The target is a 2,3-diphosphoglycerate-dependent phosphoglycerate mutase from Tissierellia, possibly a single domain of the full protein. Its site is built mostly of helices and loops, where aromatic and aliphatic side chains lie among charged and polar ones.

Target sequence: MCRLILIRHEMSVGNLTHTFAGKEVKLATIGKLRTKNTRREFNKLKLKNPIFIASEYKRAQETAKYVLQKKYYEKLRVTKYVNEIDFGDLVGRTFKENIEHYGESLNEWMLGPDRTAPPSGESFQNAFKRVKIFLDKIKLYEGDIVVFTHEGFIQLVLGYENKKIKTQKIKNGKIKIVNIR

The binder was a nanobody of 124 residues, starting from: QVQLQESGGGLVQAGGSLKLSCTASGLTDDVDMLGWFRQIARKKREFVASINLETGETNYLDSVKGRFIISRDDAKNTLYLQMNSLKPEDTAVYYCAAMAGVGSDGGPFVPEYWGQGTQVTVSS

Predicted complex (target, then binder):
Amino acid sequence: MCRLILIRHEMSVGNLTHTFAGKEVKLATIGKLRTKNTRREFNKLKLKNPIFIASEYKRAQETAKYVLQKKYYEKLRVTKYVNEIDFGDLVGRTFKENIEHYGESLNEWMLGPDRTAPPSGESFQNAFKRVKIFLDKIKLYEGDIVVFTHEGFIQLVLGYENKKIKTQKIKNGKIKIVNIR
Amino acid sequence: QVQLQESGGGLVQAGGSLKLSCTASGLTDDVDMLGWFRQIARKKREFVASINLETGETNYLDSVKGRFIISRDDAKNTLYLQMNSLKPEDTAVYYCAAMAGVGSDGGPFVPEYWGQGTQVTVSS
Repeated sequence: MCRLILIRHEMSVGNLTHTFAGKEVKLATIGKLRTKNTRREFNKLKLKNPIFIASEYKRAQETAKYVLQKKYYEKLRVTKYVNEIDFGDLVGRTFKENIEHYGESLNEWMLGPDRTAPPSGESFQNAFKRVKIFLDKIKLYEGDIVVFTHEGFIQLVLGYENKKIKTQKIKNGKIKIVNIR
Repeated sequence: QVQLQESGGGLVQAGGSLKLSCTASGLTDDVDMLGWFRQIARKKREFVASINLETGETNYLDSVKGRFIISRDDAKNTLYLQMNSLKPEDTAVYYCAAMAGVGSDGGPFVPEYWGQGTQVTVSS
């Protein structure tokens, strides 16, 4: 039985400024402090043969650094397949700034995000393709897969069986457990 | 279950005003924004205005800025769109939407739930 343990990174500078955050955006000071709470909840889990994975994004790897014991962090695997949805040219702006800058282009994505990508980004269909690759790689594993990742990736995983992203809100530092068959 | 009901549509002369209402029930913590969209005949649905439920921040389509005002009555769970200086080009079916965030904290916000729509017709 594969148990997928999804951890949304703690609060980043992008979260505090309400901006679409790129790969290099780091944890905010308050996010670093809050990792103590995430670690406490994580340590309540009894792990079986754990594998530790993080996205390429700095804030996910930083969260892993503060949550995991050193011996586990040294074995952390990094993969693009668990990255946040690629929001492309929207990165660096707030929602308001992007509405003002892109107007009609943002409207097209907002109404048809399954097939339409934000400028230079990815559609939900394309994001689901890499989620499928990831899930196929782990589904036969006997043990726990611990993933430090992002709200959008978790929403894609939760909606995978129905081929529809699940827009359930996932707070910073939240741990979601999914059993893979 | 989120339910949205629009009212207040009708026929109005160019230059006139109209106020749309949308009552919302069953809103969950997953809903981040309420908004108005419109569908002009033979065109795709387009964003008109939104209001963030946490911060109160409003956003508008450029062509309606200064003429339309989105607002909300929290006690009544009612969204409003005050439409002033109406033009024939504003003729459309207007839809209320409840929007949920996807991914990053800056949103995007995707319409998840829709009302049935209310017709606004602006005559010359």

Both chains are numbered sequentially, so the nanobody positions follow no antibody numbering scheme. All structures and binding outcomes here were predicted by computer, and none was measured. Each candidate was made from, and compared with, the best design so far, called the parent.

## Candidate 1: V110I

V110I was predicted to render the binder stickier toward the target, and it was carried forward. In CDR3, Val110 had rested against the target's Pro113. Isoleucine kept that contact and also reached the target's Trp109 and Phe124, so its extra carbon probably filled out a hydrophobic patch.

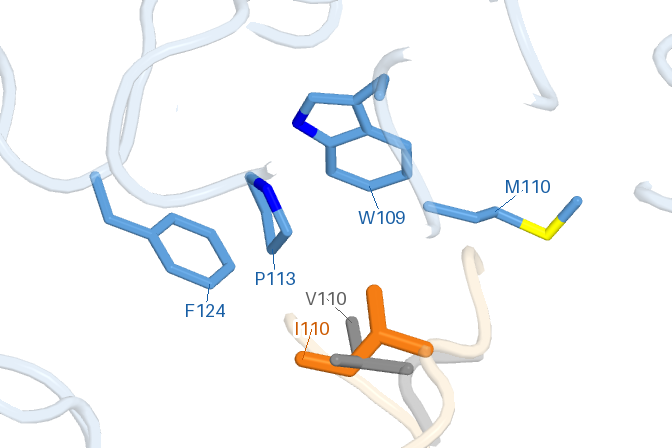
V110I beside the target's Trp109, Met110, Pro113 and Phe124, with the old side chain gray, the new one orange and target residues blue. These views use one predicted model apiece and draw its polar contacts as dashes; the discussion ignores those that don't recur across predictions.

## Candidate 2: N59Y/V102P/F109M

Carrying N59Y/V102P/F109M, the binder formed a weaker predicted interaction than the parent did. Tyr59 in CDR2 and Met109 in CDR3 still lay against the target's Phe95, but proline at 102 lost valine's contact with the target's Phe124. CDR1 also gave up hydrogen bonds to the target's Lys169. Either loss could have mattered.

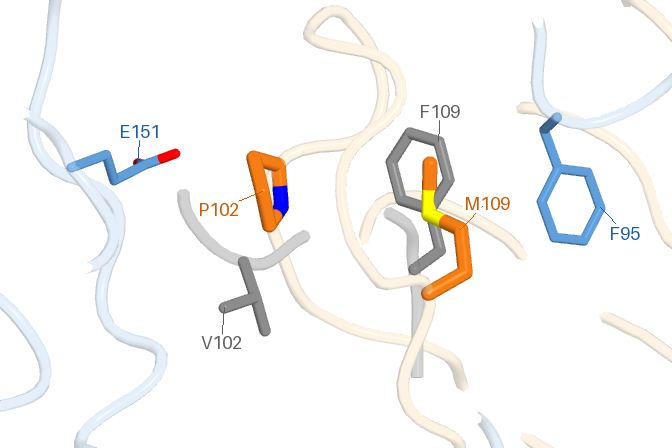
V102P and F109M near the target's Phe95 and Glu151, with the old binder laid onto the new pose.

## Candidate 3: A100S

Under A100S, the modelled interface became neither stronger nor weaker, and the parent stayed. Both side chains at this CDR3 position sat against the target's Thr167, and serine's hydroxyl found no new partner.

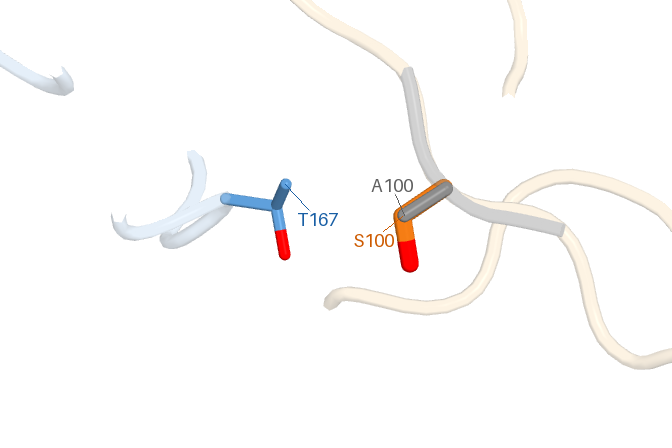
A100S next to the target's Thr167.

## Candidate 4: D30Q/G103Y/P108F

D30Q/G103Y/P108F left the binder far less sticky in the prediction. Gln30 in CDR1 lost aspartate's hydrogen bond to the backbone of the target's Lys169. In CDR3, Tyr103 reached the target's Phe20 and Phe87 but gave up glycine's backbone hydrogen bond to Gln155, while Phe108 traded the target's Phe87 for Leu90. Two new rings may have crowded this aromatic region.

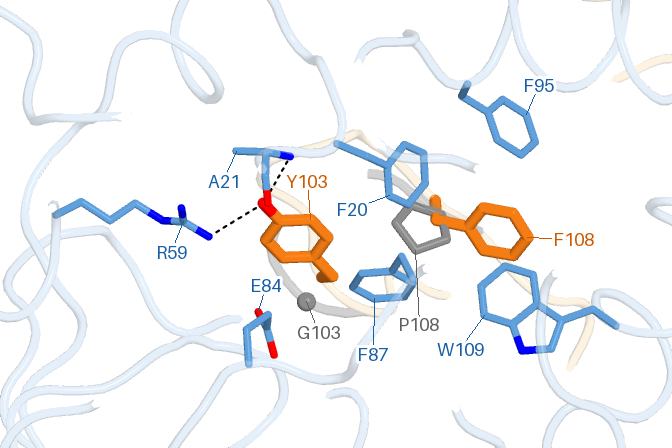
P108F and G103Y among the target's Phe20, Ala21, Phe87 and Trp109.

## Candidate 5: D30N/G106Y

With D30N/G106Y, the computed interaction was stronger than the parent's, and both changes were kept. Asn30, now uncharged, hydrogen-bonded to the target's Thr167, whereas aspartate had engaged Gln168 and Lys169. Tyr106 in CDR3 leaned on the target's His18, which glycine had only grazed. This candidate could not show which change helped.

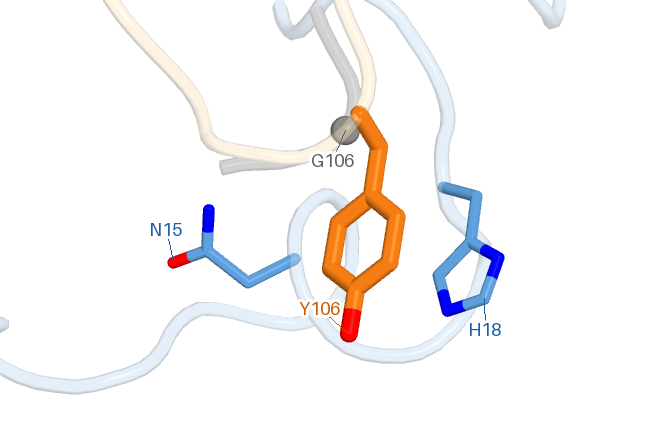
G106Y beside the target's Asn15 and His18.

## Candidate 6: A100P/D105T/F109I

Under A100P/D105T/F109I, the interface was expected to weaken. Pro100 and Ile109 retained their contacts with the target's Thr167 and Phe95, respectively. Threonine at CDR3 position 105 removed a negative charge near the target's Glu151, but also a salt bridge to its Lys169. That trade may have been unfavorable, though proline could also have strained the loop.

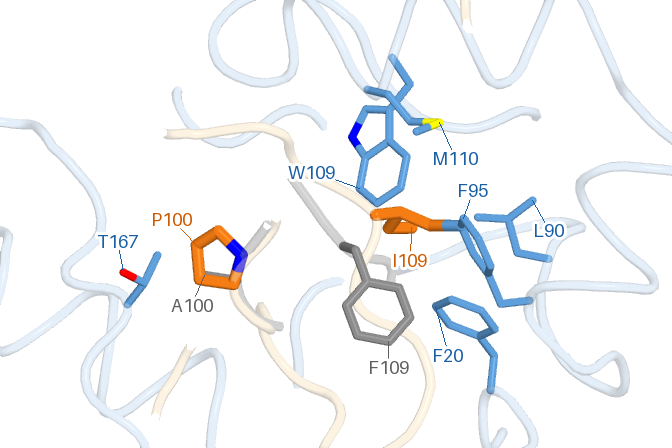
F109I and A100P with the target's Phe95, Trp109, Met110 and Thr167.

## Candidate 7: A100S

A100S, now on the newer parent, made the binder no more or less sticky in the model and was set aside. Serine again simply took over alanine's contact with the target's Thr167.

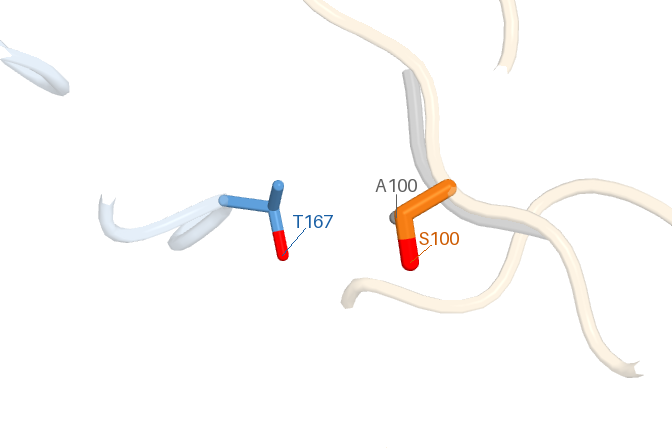
A100S against the target's Thr167.

## Candidate 8: G101F/P108I

Carrying G101F/P108I, the binder had a far weaker predicted interaction than the parent. Phe101 in CDR3 gained a backbone hydrogen bond to the target's Gln155 but set a nonpolar ring against its charged Glu151. Ile108 lost proline's contact with the target's Phe87. The binder's Ile110 also came away from the target's Trp109 and Phe124, suggesting that the loop had shifted.

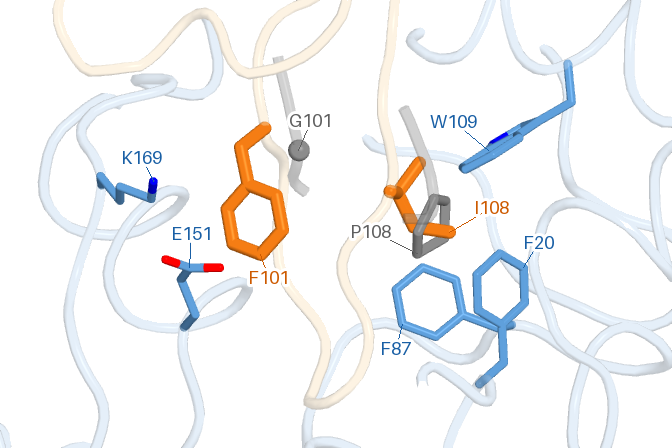
P108I and G101F with the target's Phe20, Phe87, Trp109 and Glu151.

## Candidate 9: M33Q

Under M33Q, the computed interface held about level, and the change was not kept. Glutamine lay against the target's Phe95 as methionine had, so this CDR1 position seemed to tolerate a polar side chain of similar length.

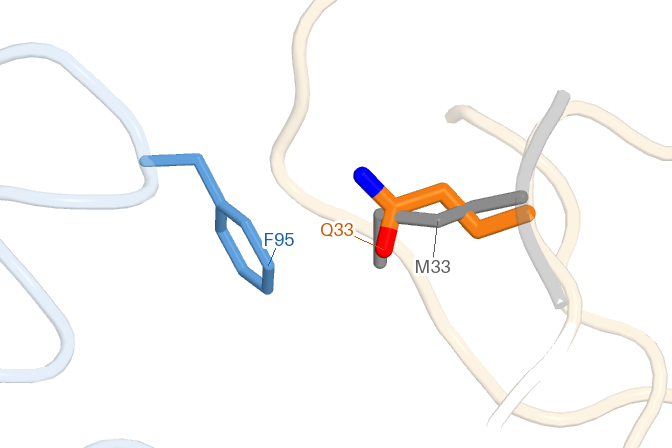
M33Q beside the target's Phe95.

## Candidate 10: M33L/G103N/S104G

M33L/G103N/S104G was predicted to make the binder less sticky. Leu33 still met the target's Phe95, and Gly104 preserved serine's backbone hydrogen bond to the target's Glu151. Asn103 pressed against the target's Glu84 and Phe87 and lost the bond to Gln155, making it a plausible but unproven cause.

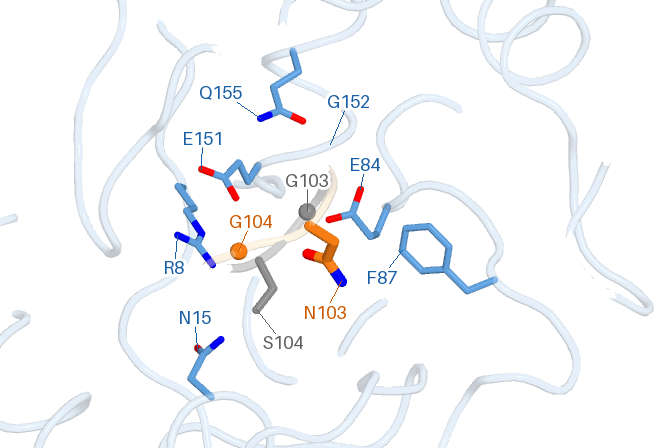
G103N and S104G near the target's Glu84, Phe87, Glu151 and Gln155.

## Candidate 11: P108L

With P108L alone, the modelled interaction fell below the parent's. Leucine touched the same target residues as proline (Phe20, Phe87 and Trp109), and new contacts appeared elsewhere, so the contacts did not explain the decline. Proline's ring restricts the backbone and may have held CDR3 in a suitable shape.

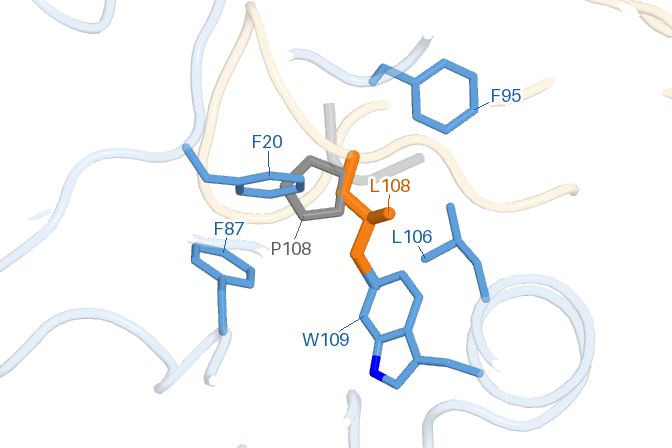
P108L among the target's Phe20, Phe87 and Trp109.

## Candidate 12: E112D

Under E112D, the predicted interface became weaker. Glu112 in CDR3 had both hydrogen-bonded to and lain against the target's Thr167, while aspartate kept only the bond. The charge was unchanged, so the shorter reach was the likely cost.

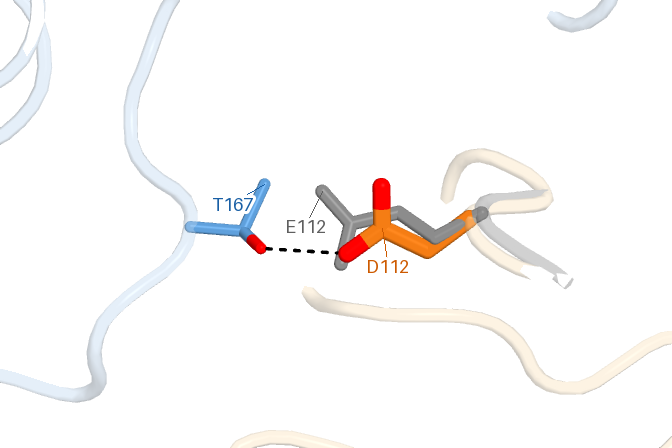
E112D next to the target's Thr167.

## Candidate 13: N59D/G103A/P108K

N59D/G103A/P108K rendered the binder far less sticky in the model. Asp59 kept asparagine's partners, and Ala103 retained the backbone bond to the target's Gln155 while touching its Phe87. Lys108 made no stable contact where proline had nestled among the target's aromatic rings. A flexible, charged side chain probably suited that patch poorly, although the other changes may have contributed.

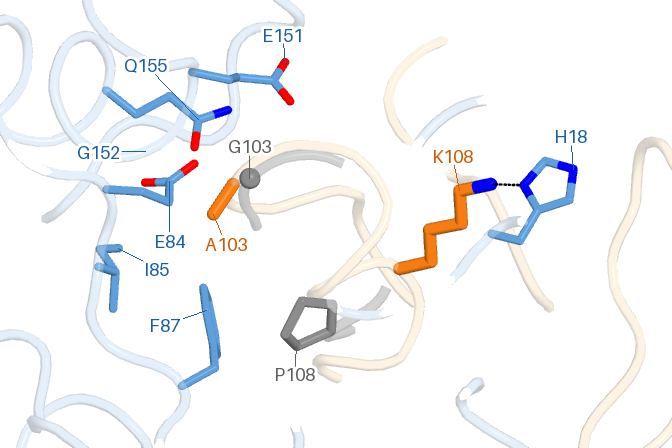
G103A and P108K with the target's His18, Glu84, Phe87 and Gln155.

## Candidate 14: G103V

Carrying only G103V, the binder formed a far weaker computed interaction than the parent. Valine kept the bond to the target's Gln155 and added contacts with its Glu84, Ile85, Phe87 and Gly152, yet the binder's Ile110 left the target's Trp109. More contact did not mean a better fit. Position 103 probably needed glycine's small size or backbone freedom.

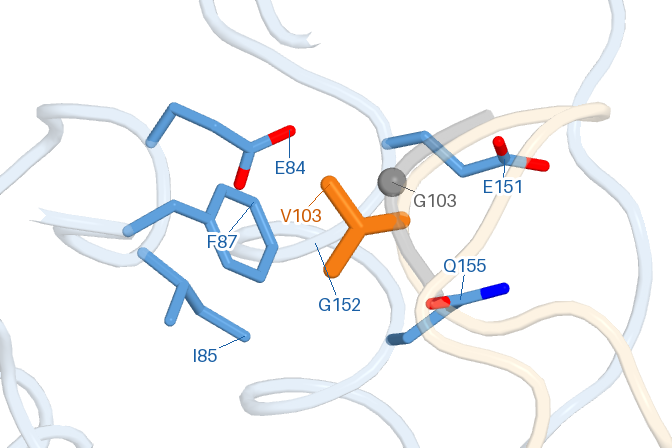
G103V among the target's Glu84, Ile85, Phe87, Gly152 and Gln155.

## Candidate 15: A100Y/G103R/P108L

Under A100Y/G103R/P108L, the interface was expected to become far weaker. Tyr100 remained on the target's Thr167. Arg103 formed a salt bridge with the target's Glu84, but approached its like-charged Arg59 and lost the bond to Gln155. Leu108 held only Trp109 of the target's aromatic patch. The result agreed with the separate replacements of the binder's Gly103 and Pro108.

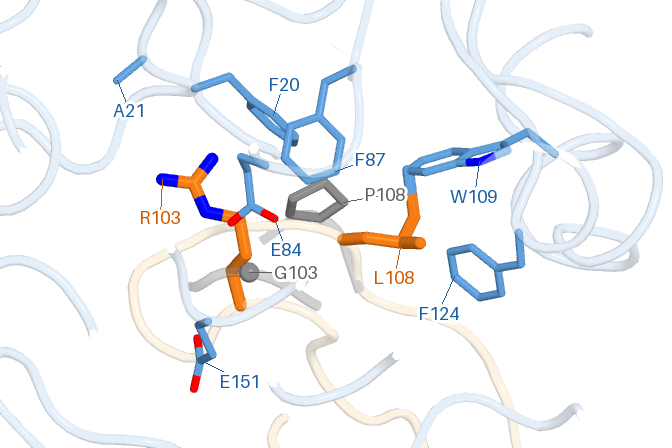
G103R and P108L with the target's Phe20, Glu84, Phe87 and Trp109.

## Candidate 16: A100S/Y106G/F109R

A100S/Y106G/F109R was predicted to make the binder stickier, and it became the parent. Ser100 stayed against the target's Thr167, while Gly106 and Arg109 only brushed the target, giving up the rings' contacts with its His18 and Phe95. Elsewhere, the binder's framework residues Phe37 and Phe47 gained contacts with the target's Met110 and Phe95, respectively, and its Gly101 hydrogen-bonded to the target's Gln155. Removing the rings may have let the binder settle differently. A100S had been neutral alone, which pointed tentatively to the other changes.

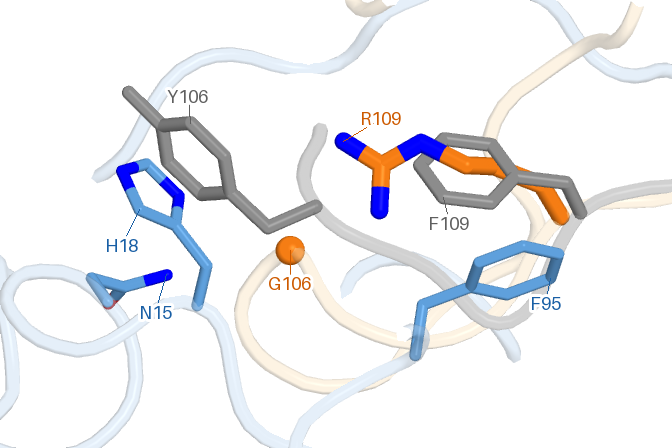
Y106G and F109R near the target's Asn15, His18 and Phe95.

## Candidate 17: G106Y

With G106Y, the modelled interaction was weaker than the parent's. Tyrosine regained the target's His18, but the binder's Phe47 and Gly101 lost their new contacts, and its Arg45 left the target's Leu111. Glycine was therefore favored in this background. The gain in candidate 5 may have come from D30N, or tyrosine's value may have depended on its neighbors.

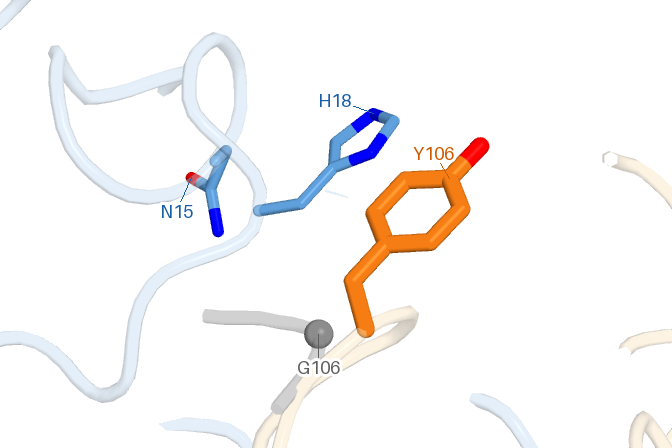
G106Y with the target's Asn15 and His18.

## Candidate 18: N59S/G101P

Under N59S/G101P, the computed interface weakened. The shorter Ser59 kept the target's Lys96 but no longer reached its Phe95. Pro101, which lacks a backbone amide hydrogen and restricts the chain, lost glycine's bond to the target's Gln155. Either could account for the decline.

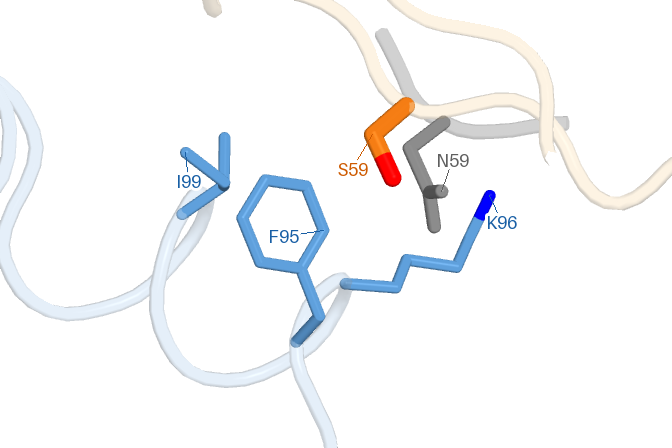
N59S beside the target's Phe95, Lys96 and Ile99.

## The final design

Candidate 16 was the best overall, differing from the start by D30N/A100S/F109R/V110I. Its predicted binding was far better than the starting design's, and its interface was modelled with confidence.

Final sequence: QVQLQESGGGLVQAGGSLKLSCTASGLTDNVDMLGWFRQIARKKREFVASINLETGETNYLDSVKGRFIISRDDAKNTLYLQMNSLKPEDTAVYYCAAMSGVGSDGGPRIPEYWGQGTQVTVSS

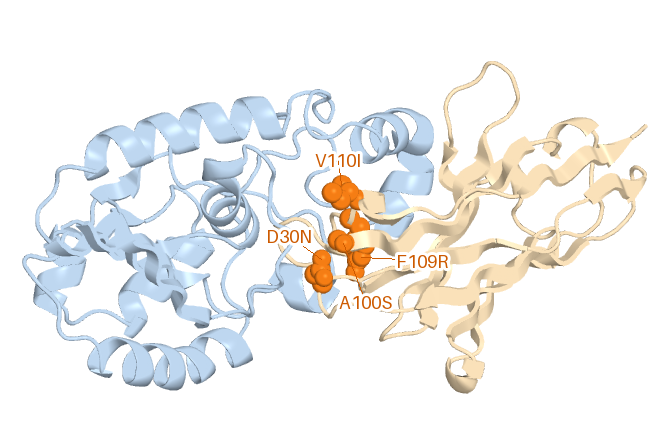
The final complex, with the target pale blue, the binder pale orange and the side chains that differ from the start as orange spheres.

## What the target wants

The predictions favored a CDR3 that combined small residues with well-placed hydrophobic ones. The clearest preferences were isoleucine over valine at 110, against the target's Trp109 and Pro113; proline at 108, against its Phe20 and Phe87; glycine at 103, bonded to its Gln155; and glutamate over aspartate at 112, reaching its Thr167. Glycine also beat tyrosine at 106 in the final background.

Support for the binder's Asn30, Asn59, Gly101, Val102, Asp105 and Arg109 came only from combined changes. In the final model, its Asp105 sat in a polar pocket, hydrogen-bonded to the target's His9 and Ser12 and paired with its Arg59. Binder position 100 accepted alanine or serine, and position 33 methionine or glutamine.

The framework also carried the interface, though it was never varied. The binder's Phe37, Phe47 and Trp114 covered a hydrophobic surface formed by the target's Phe95, Ile99, Met110 and Leu111, while its Lys44 and Lys65 paired with the target's Glu108 and Glu100.

Above all, the predictions argued against adding a side chain at binder position 103 or replacing its Pro108. Extra bulk in CDR3 often made local contacts while costing others, so the modelled fit of the whole loop was a better guide than the reach of any one residue.